Editing a nanobody against the phosphatase SixA

The target was SixA, a bacterial phosphohistidine phosphatase. The site on its surface comprised a helix, the neighbouring strands and the loops that join them, with acidic side chains scattered among hydrophobic ones. The binder was a nanobody of 126 residues, a single antibody domain with three binding loops called CDR1, CDR2 and CDR3.

Target sequence: MLLHLLRHAHAVAETEDPNRPLSTRGLGELARLARFLKPTACFNPAQVWHSPLVRSAQTADMIVEHLGLDVVMVETPGLLPEDDVEIMAERLAEFPPNFELALVGHEPHLSALASLLVRGKASPVLFELKKGALLTLEPTRGEHKKTGRPRWRVRWQVAPELLVPLVAPVPVATNFKTP

Starting nanobody: QVQLQESGGGLVQAGGSLRLSCAASERTSDFSLMGWFRQGPGKEREFAAAILRSVGITYYADSVKGRFTISRDNDKNTVYLQMNSLKPDDTAVYYCAAAEEYIRRRLGRPDLYDYWGQGTQVTVSS

Co-folded model of the target and the binder:
Amino acid sequence: MLLHLLRHAHAVAETEDPNRPLSTRGLGELARLARFLKPTACFNPAQVWHSPLVRSAQTADMIVEHLGLDVVMVETPGLLPEDDVEIMAERLAEFPPNFELALVGHEPHLSALASLLVRGKASPVLFELKKGALLTLEPTRGEHKKTGRPRWRVRWQVAPELLVPLVAPVPVATNFKTP
Amino acid sequence: QVQLQESGGGLVQAGGSLRLSCAASERTSDFSLMGWFRQGPGKEREFAAAILRSVGITYYADSVKGRFTISRDNDKNTVYLQMNSLKPDDTAVYYCAAAEEYIRRRLGRPDLYDYWGQGTQVTVSS
Repeated sequence: MLLHLLRHAHAVAETEDPNRPLSTRGLGELARLARFLKPTACFNPAQVWHSPLVRSAQTADMIVEHLGLDVVMVETPGLLPEDDVEIMAERLAEFPPNFELALVGHEPHLSALASLLVRGKASPVLFELKKGALLTLEPTRGEHKKTGRPRWRVRWQVAPELLVPLVAPVPVATNFKTP
Repeated sequence: QVQLQESGGGLVQAGGSLRLSCAASERTSDFSLMGWFRQGPGKEREFAAAILRSVGITYYADSVKGRFTISRDNDKNTVYLQMNSLKPDDTAVYYCAAAEEYIRRRLGRPDLYDYWGQGTQVTVSS
């Protein structure tokens, strides 16, 4: 199984819009993440789960649209910031070994869930996911001795500040090396 | 058993407006997506609009964008289609539809939708 934990992208302040849709900044960061992921084929979930909050649903919609994925989108209870991570961990155990799943969620829930899966305890948290950051986990063959649950490991983490344009236009030819 | 009941169809002059309603049975929490399709004379059923039930994100066919507005009232288990600036080409039977699953690329496909109303006739005269 491959599990993608995506924190919703930057949203407008509640004072600007009480529904807190994605901001222009958040949309831009999400587009850059999708551009980074698309050629890698490293983000190809069979389903994308999102919380019932607008910013989560919009993040899921936009990432799937940018990547052109033909996948089931599921509004999922248990992904709110204060939801119990044990409930989500139990649901994740029901998936087959080859399943690839994306969760679009919130802090502190995603960090606590990842800590539970990797270490066997949700607190203290081992991770900090910035808005629009991706943390991808996979189960190992090992188990947490106390609970018997699968031990997970980090496959990668990427934060939005790493996803600036890789190549800027160079108006004049400047070569540091020639063949 | 899930039932969808459309209302609000009728005859209207070109340039006029109509508001369609679709009331669902007590199981709207089971739907991710609700929407409207239409079938004109001699044409296939085509997508008009859809809305994500809980968060209210909307989608429109290009032919109706800017003229039609889909909305919902979750307390009444109802979705609405506000149709403005109606044209004779908008004459169709309008069907309410609901889907348990949301597949972003398939919003315009009838086979995504699990439940259908019986349809309401909209006729736009010149």

Residues are numbered sequentially along each chain, not by an antibody scheme. All structures and outcomes described here were predicted by computation, and none was measured. A script chose the edits, and each trial was built on and compared with the baseline, meaning the best design up to that point.

Trial 1 was Ser54Phe, in CDR2. Bearing this substitution, the binder was predicted to bind the target less strongly. The serine had formed a hydrogen bond with the target's Glu75, whereas the phenylalanine only rested against that residue. A phenyl ring has no hydroxyl to offer a carboxylate, so losing the polar partner was the likely cost. The starting design remained the baseline.

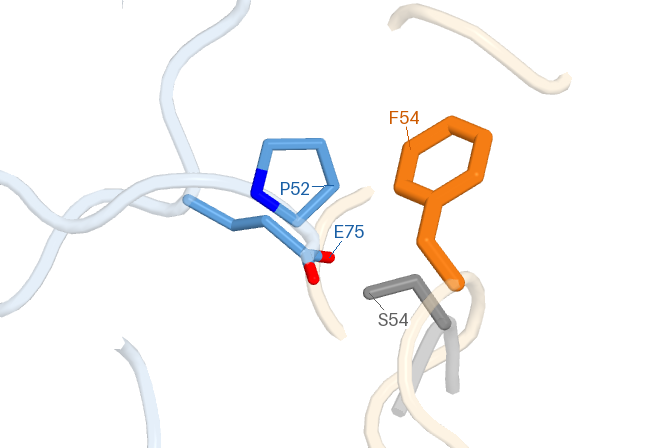
Ser54Phe beside the target's Pro52 and Glu75, with the old side chain in gray, the new one in orange and target residues in blue. These views use one predicted model apiece and draw its polar contacts as dashes; the text goes by what most predictions agree on, which may be fewer bonds.

Trial 2 was Ile103Val, in CDR3. With this edit in place, the binder roughly matched the baseline in predicted binding. Valine is one carbon smaller than isoleucine but similarly branched and hydrophobic, and it reached the same target residues, Asp70, Val71 and Val72. The binder's Val55 lost touch with the target's Pro52, apparently at little cost. The edit was not kept.

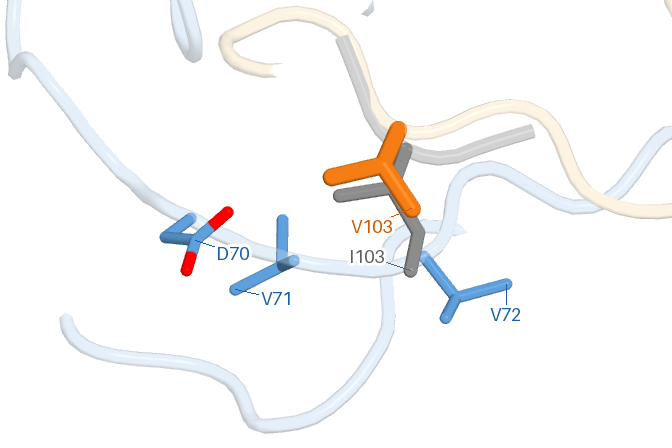
Ile103Val with the target's Asp70, Val71 and Val72.

Trial 3 was Ser32Thr+Arg104Ile, in CDR1 and CDR3 respectively. For this variant, modelled binding to the target improved. The binder's Ser32 had made no consistent contact, and threonine just grazed the target's Glu75. The binder's Arg104 had formed salt bridges with Asp61 and Glu65 on the target helix and leaned on its Val64; isoleucine gave up the bridges but lay against the same residues. Elsewhere, the binder's Tyr102 gained a hydrogen bond to the target's His50, and its Arg106 replaced Arg105 in packing against the target's Asp70.

Exposed salt bridges compete with water and can be worth less than they look, which may be why these could be spared. Neither edit was tried alone, however, so the credit belonged to the pair. Both entered the baseline.

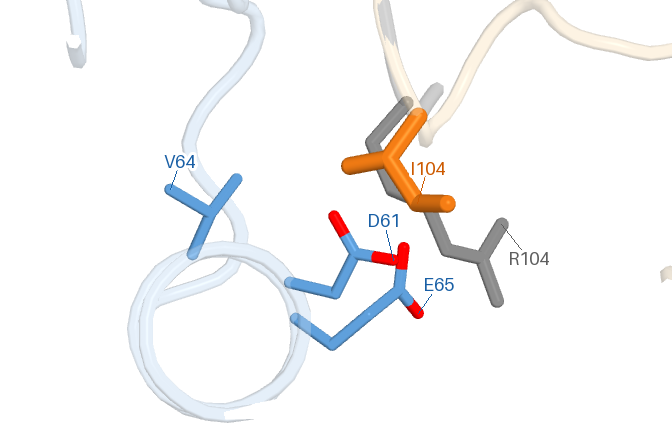
Arg104Ile with the target's Asp61, Val64 and Glu65.

Trial 4 was Tyr102Ile, in CDR3. This edit greatly weakened predicted binding. The tyrosine had made hydrogen bonds to the target's His50 and Asp61, lain against its Met73, and paired with that methionine through a backbone hydrogen bond. The variant could not be placed reliably on the target, so there were no new contacts to inspect. Isoleucine lacks both the ring and the hydroxyl, and probably could not tie strand and helix together as tyrosine had. Tyrosine stayed.

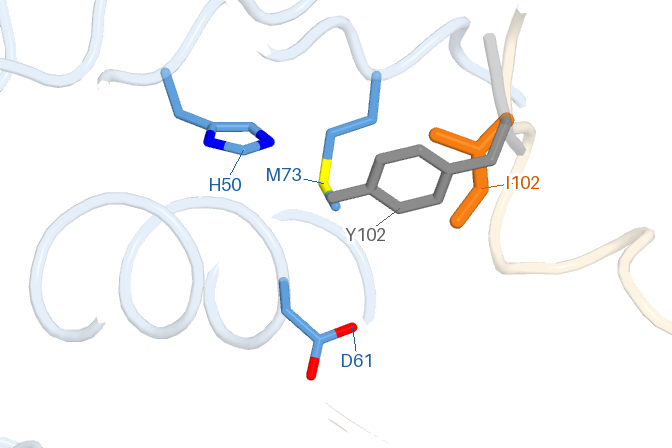
Tyr102Ile with the target's His50, Asp61 and Met73.

Trial 5 was Ile103Asp, and the bottom line was far poorer predicted binding. Isoleucine had covered the target's Asp70, Val71 and Val72, while the aspartate variant yielded no trustworthy model of the complex. The edit would have put a negative charge beside an acid and two hydrophobic residues, so repulsion and lost packing were both plausible causes. The baseline was unchanged.

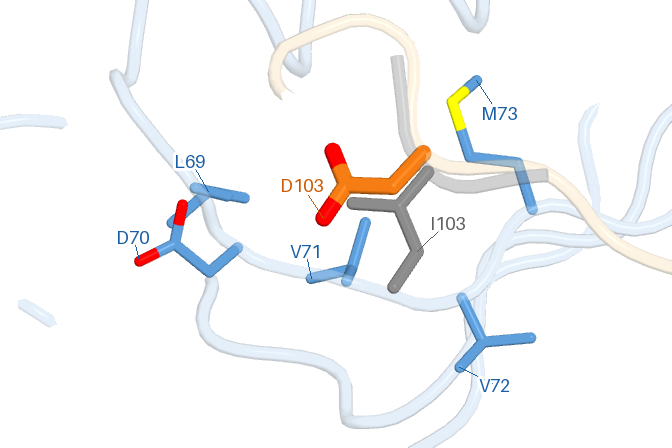
Ile103Asp with the target stretch from Leu69 to Met73.

Trial 6 was Val55Thr, in CDR2. When it was introduced, the modelled complex was about as tight as before. Valine had sat against the target's Pro52, Leu53, Val54 and Ala57, and threonine, similar in shape but more polar, kept only Val54. The binder's Ile57 also left the target's Ala57. Meanwhile, the binder's Arg105 gained contact with the target's Glu65 and a hydrogen bond to the backbone of its Gly68, which may have offset the losses. The edit was not carried forward.

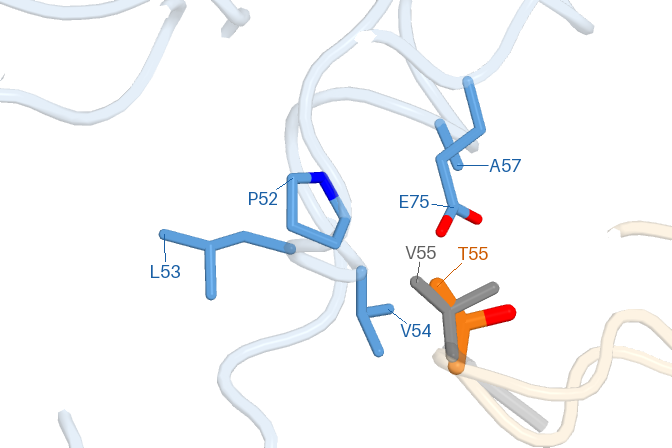
Val55Thr with the target's Pro52, Leu53, Val54, Ala57 and Glu75.

Trial 7 was Val55Thr+Arg105Asn. Bearing both substitutions, the binder was expected to bind less strongly than the baseline. Threonine again touched only the target's Val54. In CDR3, Arg105 had lain along the target loop at Gly68 and Leu69, and asparagine exchanged that packing for a hydrogen bond to the Leu69 backbone. Since Val55Thr alone had made little difference, Arg105Asn was the likelier cause, at least in this combination. A short, neutral side chain may have served less well than a long, positive one on this acidic surface. Neither edit was kept.

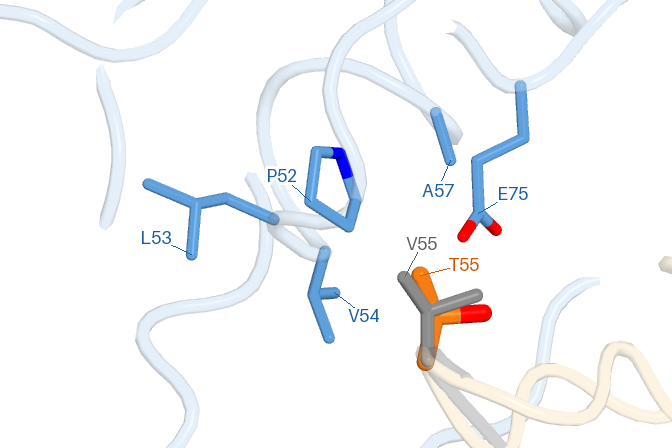
Val55Thr, one edit of the pair, with the target's Pro52, Leu53, Val54 and Ala57.

Trial 8 was Ile103Phe. With phenylalanine in place, the binder fell short of the baseline in predicted binding. The ring still met the target's Val71 and Val72 but no longer its Asp70. New contacts appeared nearby, with the binder's Ile104 touching the target's Met73 and the binder's Arg105 forming a salt bridge to the target's Glu65, yet they did not compensate. Read alongside the valine and aspartate trials, this suggested that the position needed a compact, branched shape as well as hydrophobicity. Isoleucine stayed.

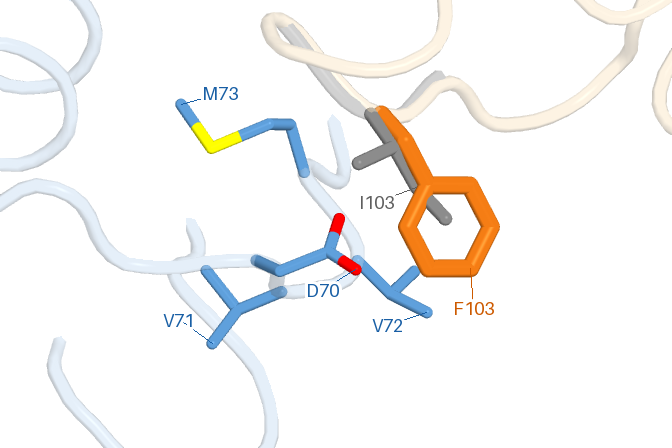
Ile103Phe with the target's Asp70, Val71, Val72 and Met73.

Trial 9 was Ser54Arg. For this variant, computed binding improved. In place of serine's hydrogen bond to the target's Glu75, arginine made a salt bridge to it and packed against both that glutamate and the target's Pro52. The binder's Thr32 also settled against the same glutamate. Phenylalanine had offered bulk alone at this position, so arginine probably succeeded by adding contact while still giving the carboxylate a polar partner. Ser54Arg joined the baseline.

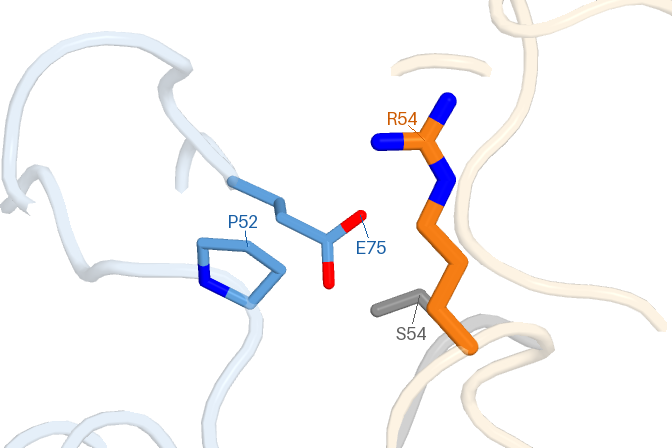
Ser54Arg with the target's Pro52 and Glu75.

Trial 10 was Val55Lys. This edit sharply weakened predicted binding. Valine had occupied the nonpolar patch formed by the target's Pro52, Leu53, Val54 and Ala57, and with lysine no dependable binding arrangement emerged. Because threonine had been tolerated, the trouble was probably lysine's length or the cost of burying its charge. A positive residue had suited the adjacent position, but there it had faced an acid. The edit was discarded.

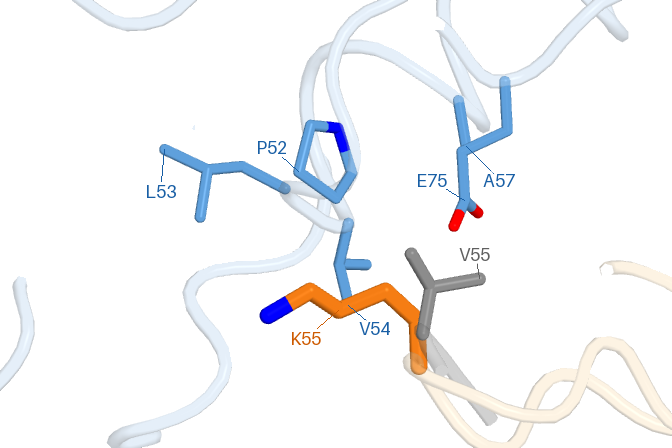
Val55Lys with the target's Pro52, Leu53, Val54, Ala57 and Glu75.

Trial 11 repeated Tyr102Ile, now on the baseline carrying Arg54. The bottom line was again much poorer predicted binding. Without the tyrosine that had engaged the target's His50, Asp61 and Met73, the binder's placement became uncertain. The gain in CDR2 evidently could not cover this loss in CDR3, and the baseline stood.

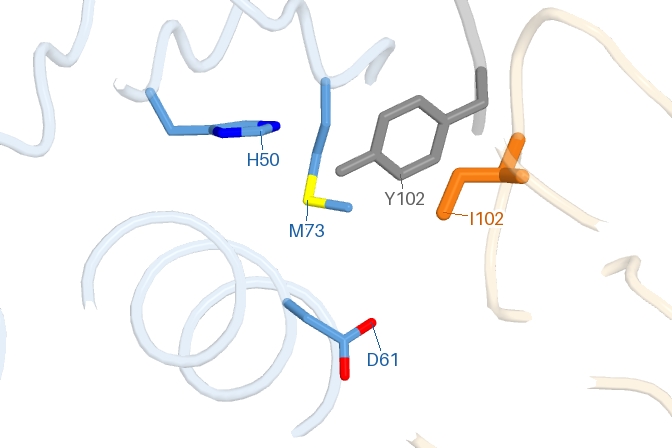
Tyr102Ile in this trial, with the target's His50, Asp61 and Met73.

Trial 12 was Glu101Asn, in CDR3. When it was introduced, the predicted complex was tighter. Glutamate had touched the target's Val72, and asparagine touched both that residue and Val74 along the same strand. A neutral amide is easier than a carboxylate to draw out of water and set against valines, and removing a negative charge near an acidic site may also have helped. Glu101Asn was carried forward.

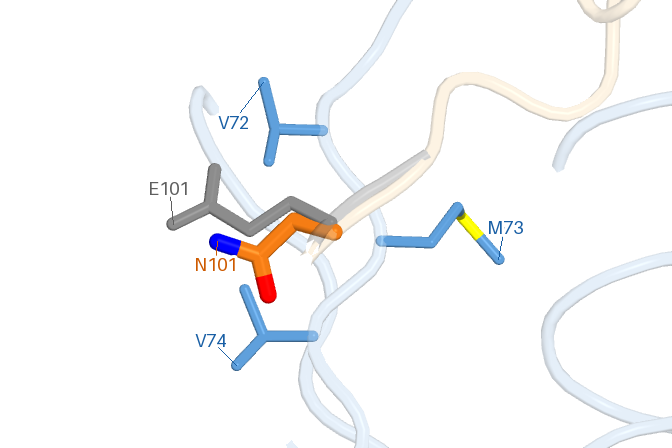
Glu101Asn with the target's Val72, Met73 and Val74.

Trial 13 was Asn101Leu. Bearing leucine here, the binder was predicted to hold the target less strongly. Leucine met the target's Val72 and Val74 just as asparagine had, so the local contacts did not explain the result. Farther away, the binder's Arg105 lost the contacts it had by then with the target: packing against Glu65, a hydrogen bond to the Gly68 backbone and a salt bridge with Asp70. Leucine may therefore have shifted the way CDR3 sat on the site. Asparagine was retained.

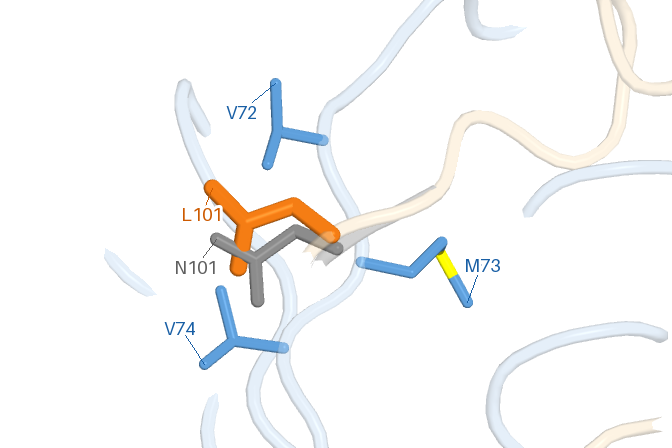
Asn101Leu with the target's Val72, Met73 and Val74.

Trial 14 was Tyr102Val. With valine in place, the binder fell far below the baseline in predicted binding, and no credible complex was obtained. Valine could in principle keep the backbone hydrogen bond to the target's Met73, but it has nothing to replace tyrosine's bonds to the target's His50 and Asp61. This suggested that the side chain itself mattered, beyond the backbone pairing. The edit was dropped.

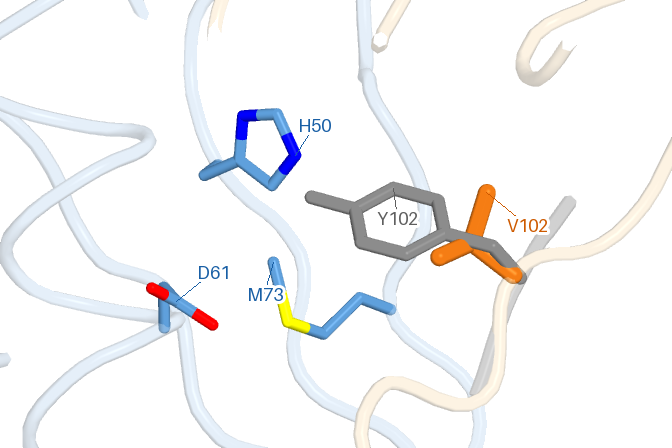
Tyr102Val with the target's His50, Asp61 and Met73.

Trial 15 was Tyr102Arg. For this variant, predicted binding deteriorated severely. Arginine is long, donates hydrogen bonds and might have paired with the target's Asp61, yet the binder found no well-defined position on the target. Reach and polarity were apparently no substitute for a rigid ring lying against the target's Met73 with a hydroxyl at its tip. Tyrosine remained.

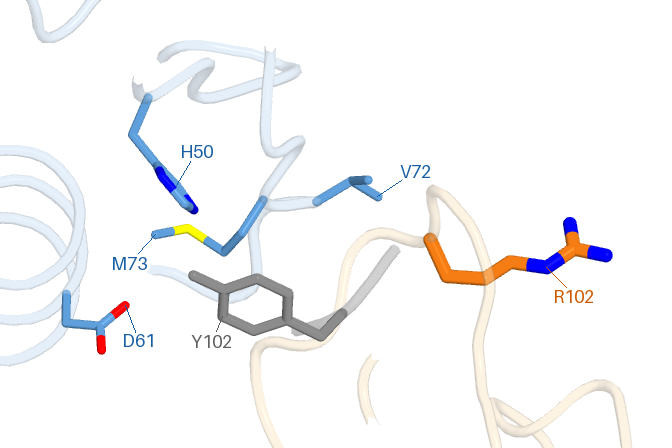
Tyr102Arg, with the variant laid onto the earlier design's pose, beside the target's His50, Asp61, Val72 and Met73.

Trial 16 was Tyr59Lys, in CDR2. This edit left predicted binding about as it was. Tyrosine had made a hydrogen bond to the target's Asp61, whereas lysine found no lasting partner, and the binder's Val55 came away from the target's Pro52, Leu53 and Val54. In exchange, the binder's Arg53 and Arg54 formed salt bridges with the target's Glu75, and Arg54 made a hydrogen bond to the backbone of the target's Pro52. The gains and losses seemed to balance, and the edit was not kept.

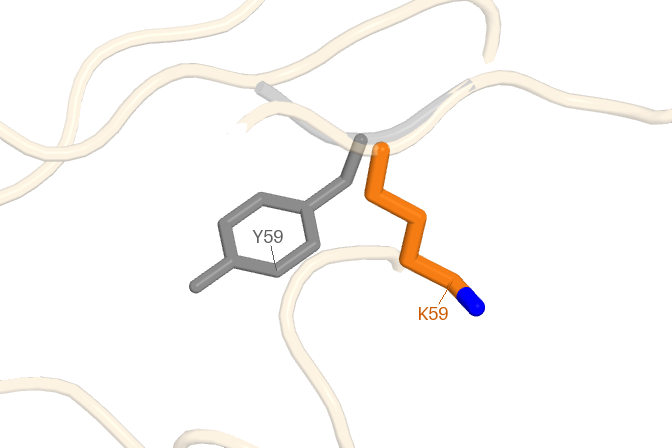
Tyr59Lys, with the old binder laid onto the new pose and no target residue close enough to be drawn.

The best design overall was the one from trial 12, carrying Ser32Thr+Ser54Arg+Glu101Asn+Arg104Ile. It was predicted to bind far better than the starting nanobody, and its interface was modelled with confidence.

Final nanobody: QVQLQESGGGLVQAGGSLRLSCAASERTSDFTLMGWFRQGPGKEREFAAAILRRVGITYYADSVKGRFTISRDNDKNTVYLQMNSLKPDDTAVYYCAAAENYIIRRLGRPDLYDYWGQGTQVTVSS

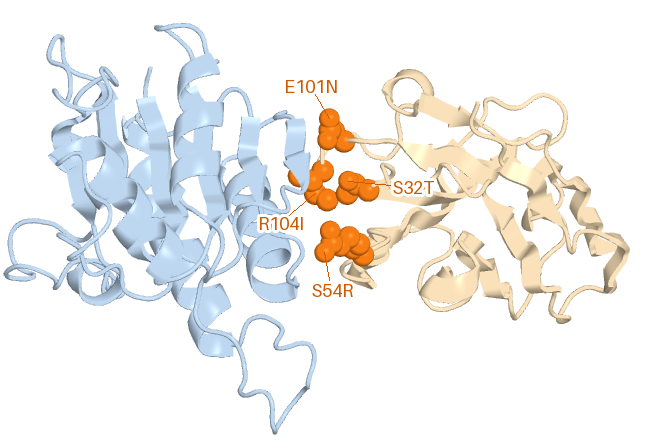
The whole final complex, with the target in pale blue, the binder in pale orange and the side chains that differ from the start as orange spheres.

The predictions favored a binder centred on CDR3. Its Tyr102 linked the target's His50, Asp61 and Met73, and isoleucine, valine and arginine all fared very badly in its place. Binder position 103 called for a compact, branched hydrophobic residue against the target's Asp70 to Val72: isoleucine or valine served, phenylalanine was worse and aspartate far worse. At binder position 101, small, neutral asparagine was preferred to glutamate or leucine. The binder's Ile104 on the target helix was favored together with Thr32, although their separate contributions were unknown. Its Arg105 and Arg106 complemented the target loop around Asp70; shortening the first to asparagine appeared costly, and the second was never edited.

In CDR2, the predictions favored arginine at position 54, near the target's Glu75, over serine, and serine over phenylalanine. The arginine's salt bridge came and went between models, and the final complex showed only its packing. Binder position 55 suited a small side chain, valine or threonine, on the nonpolar patch at the start of the target helix, while the hydrogen bond from the binder's Tyr59 appeared dispensable. The changes most to be avoided, by these predictions, were replacing the binder's Tyr102 and putting a charged side chain where its Val55 or Ile103 met the target.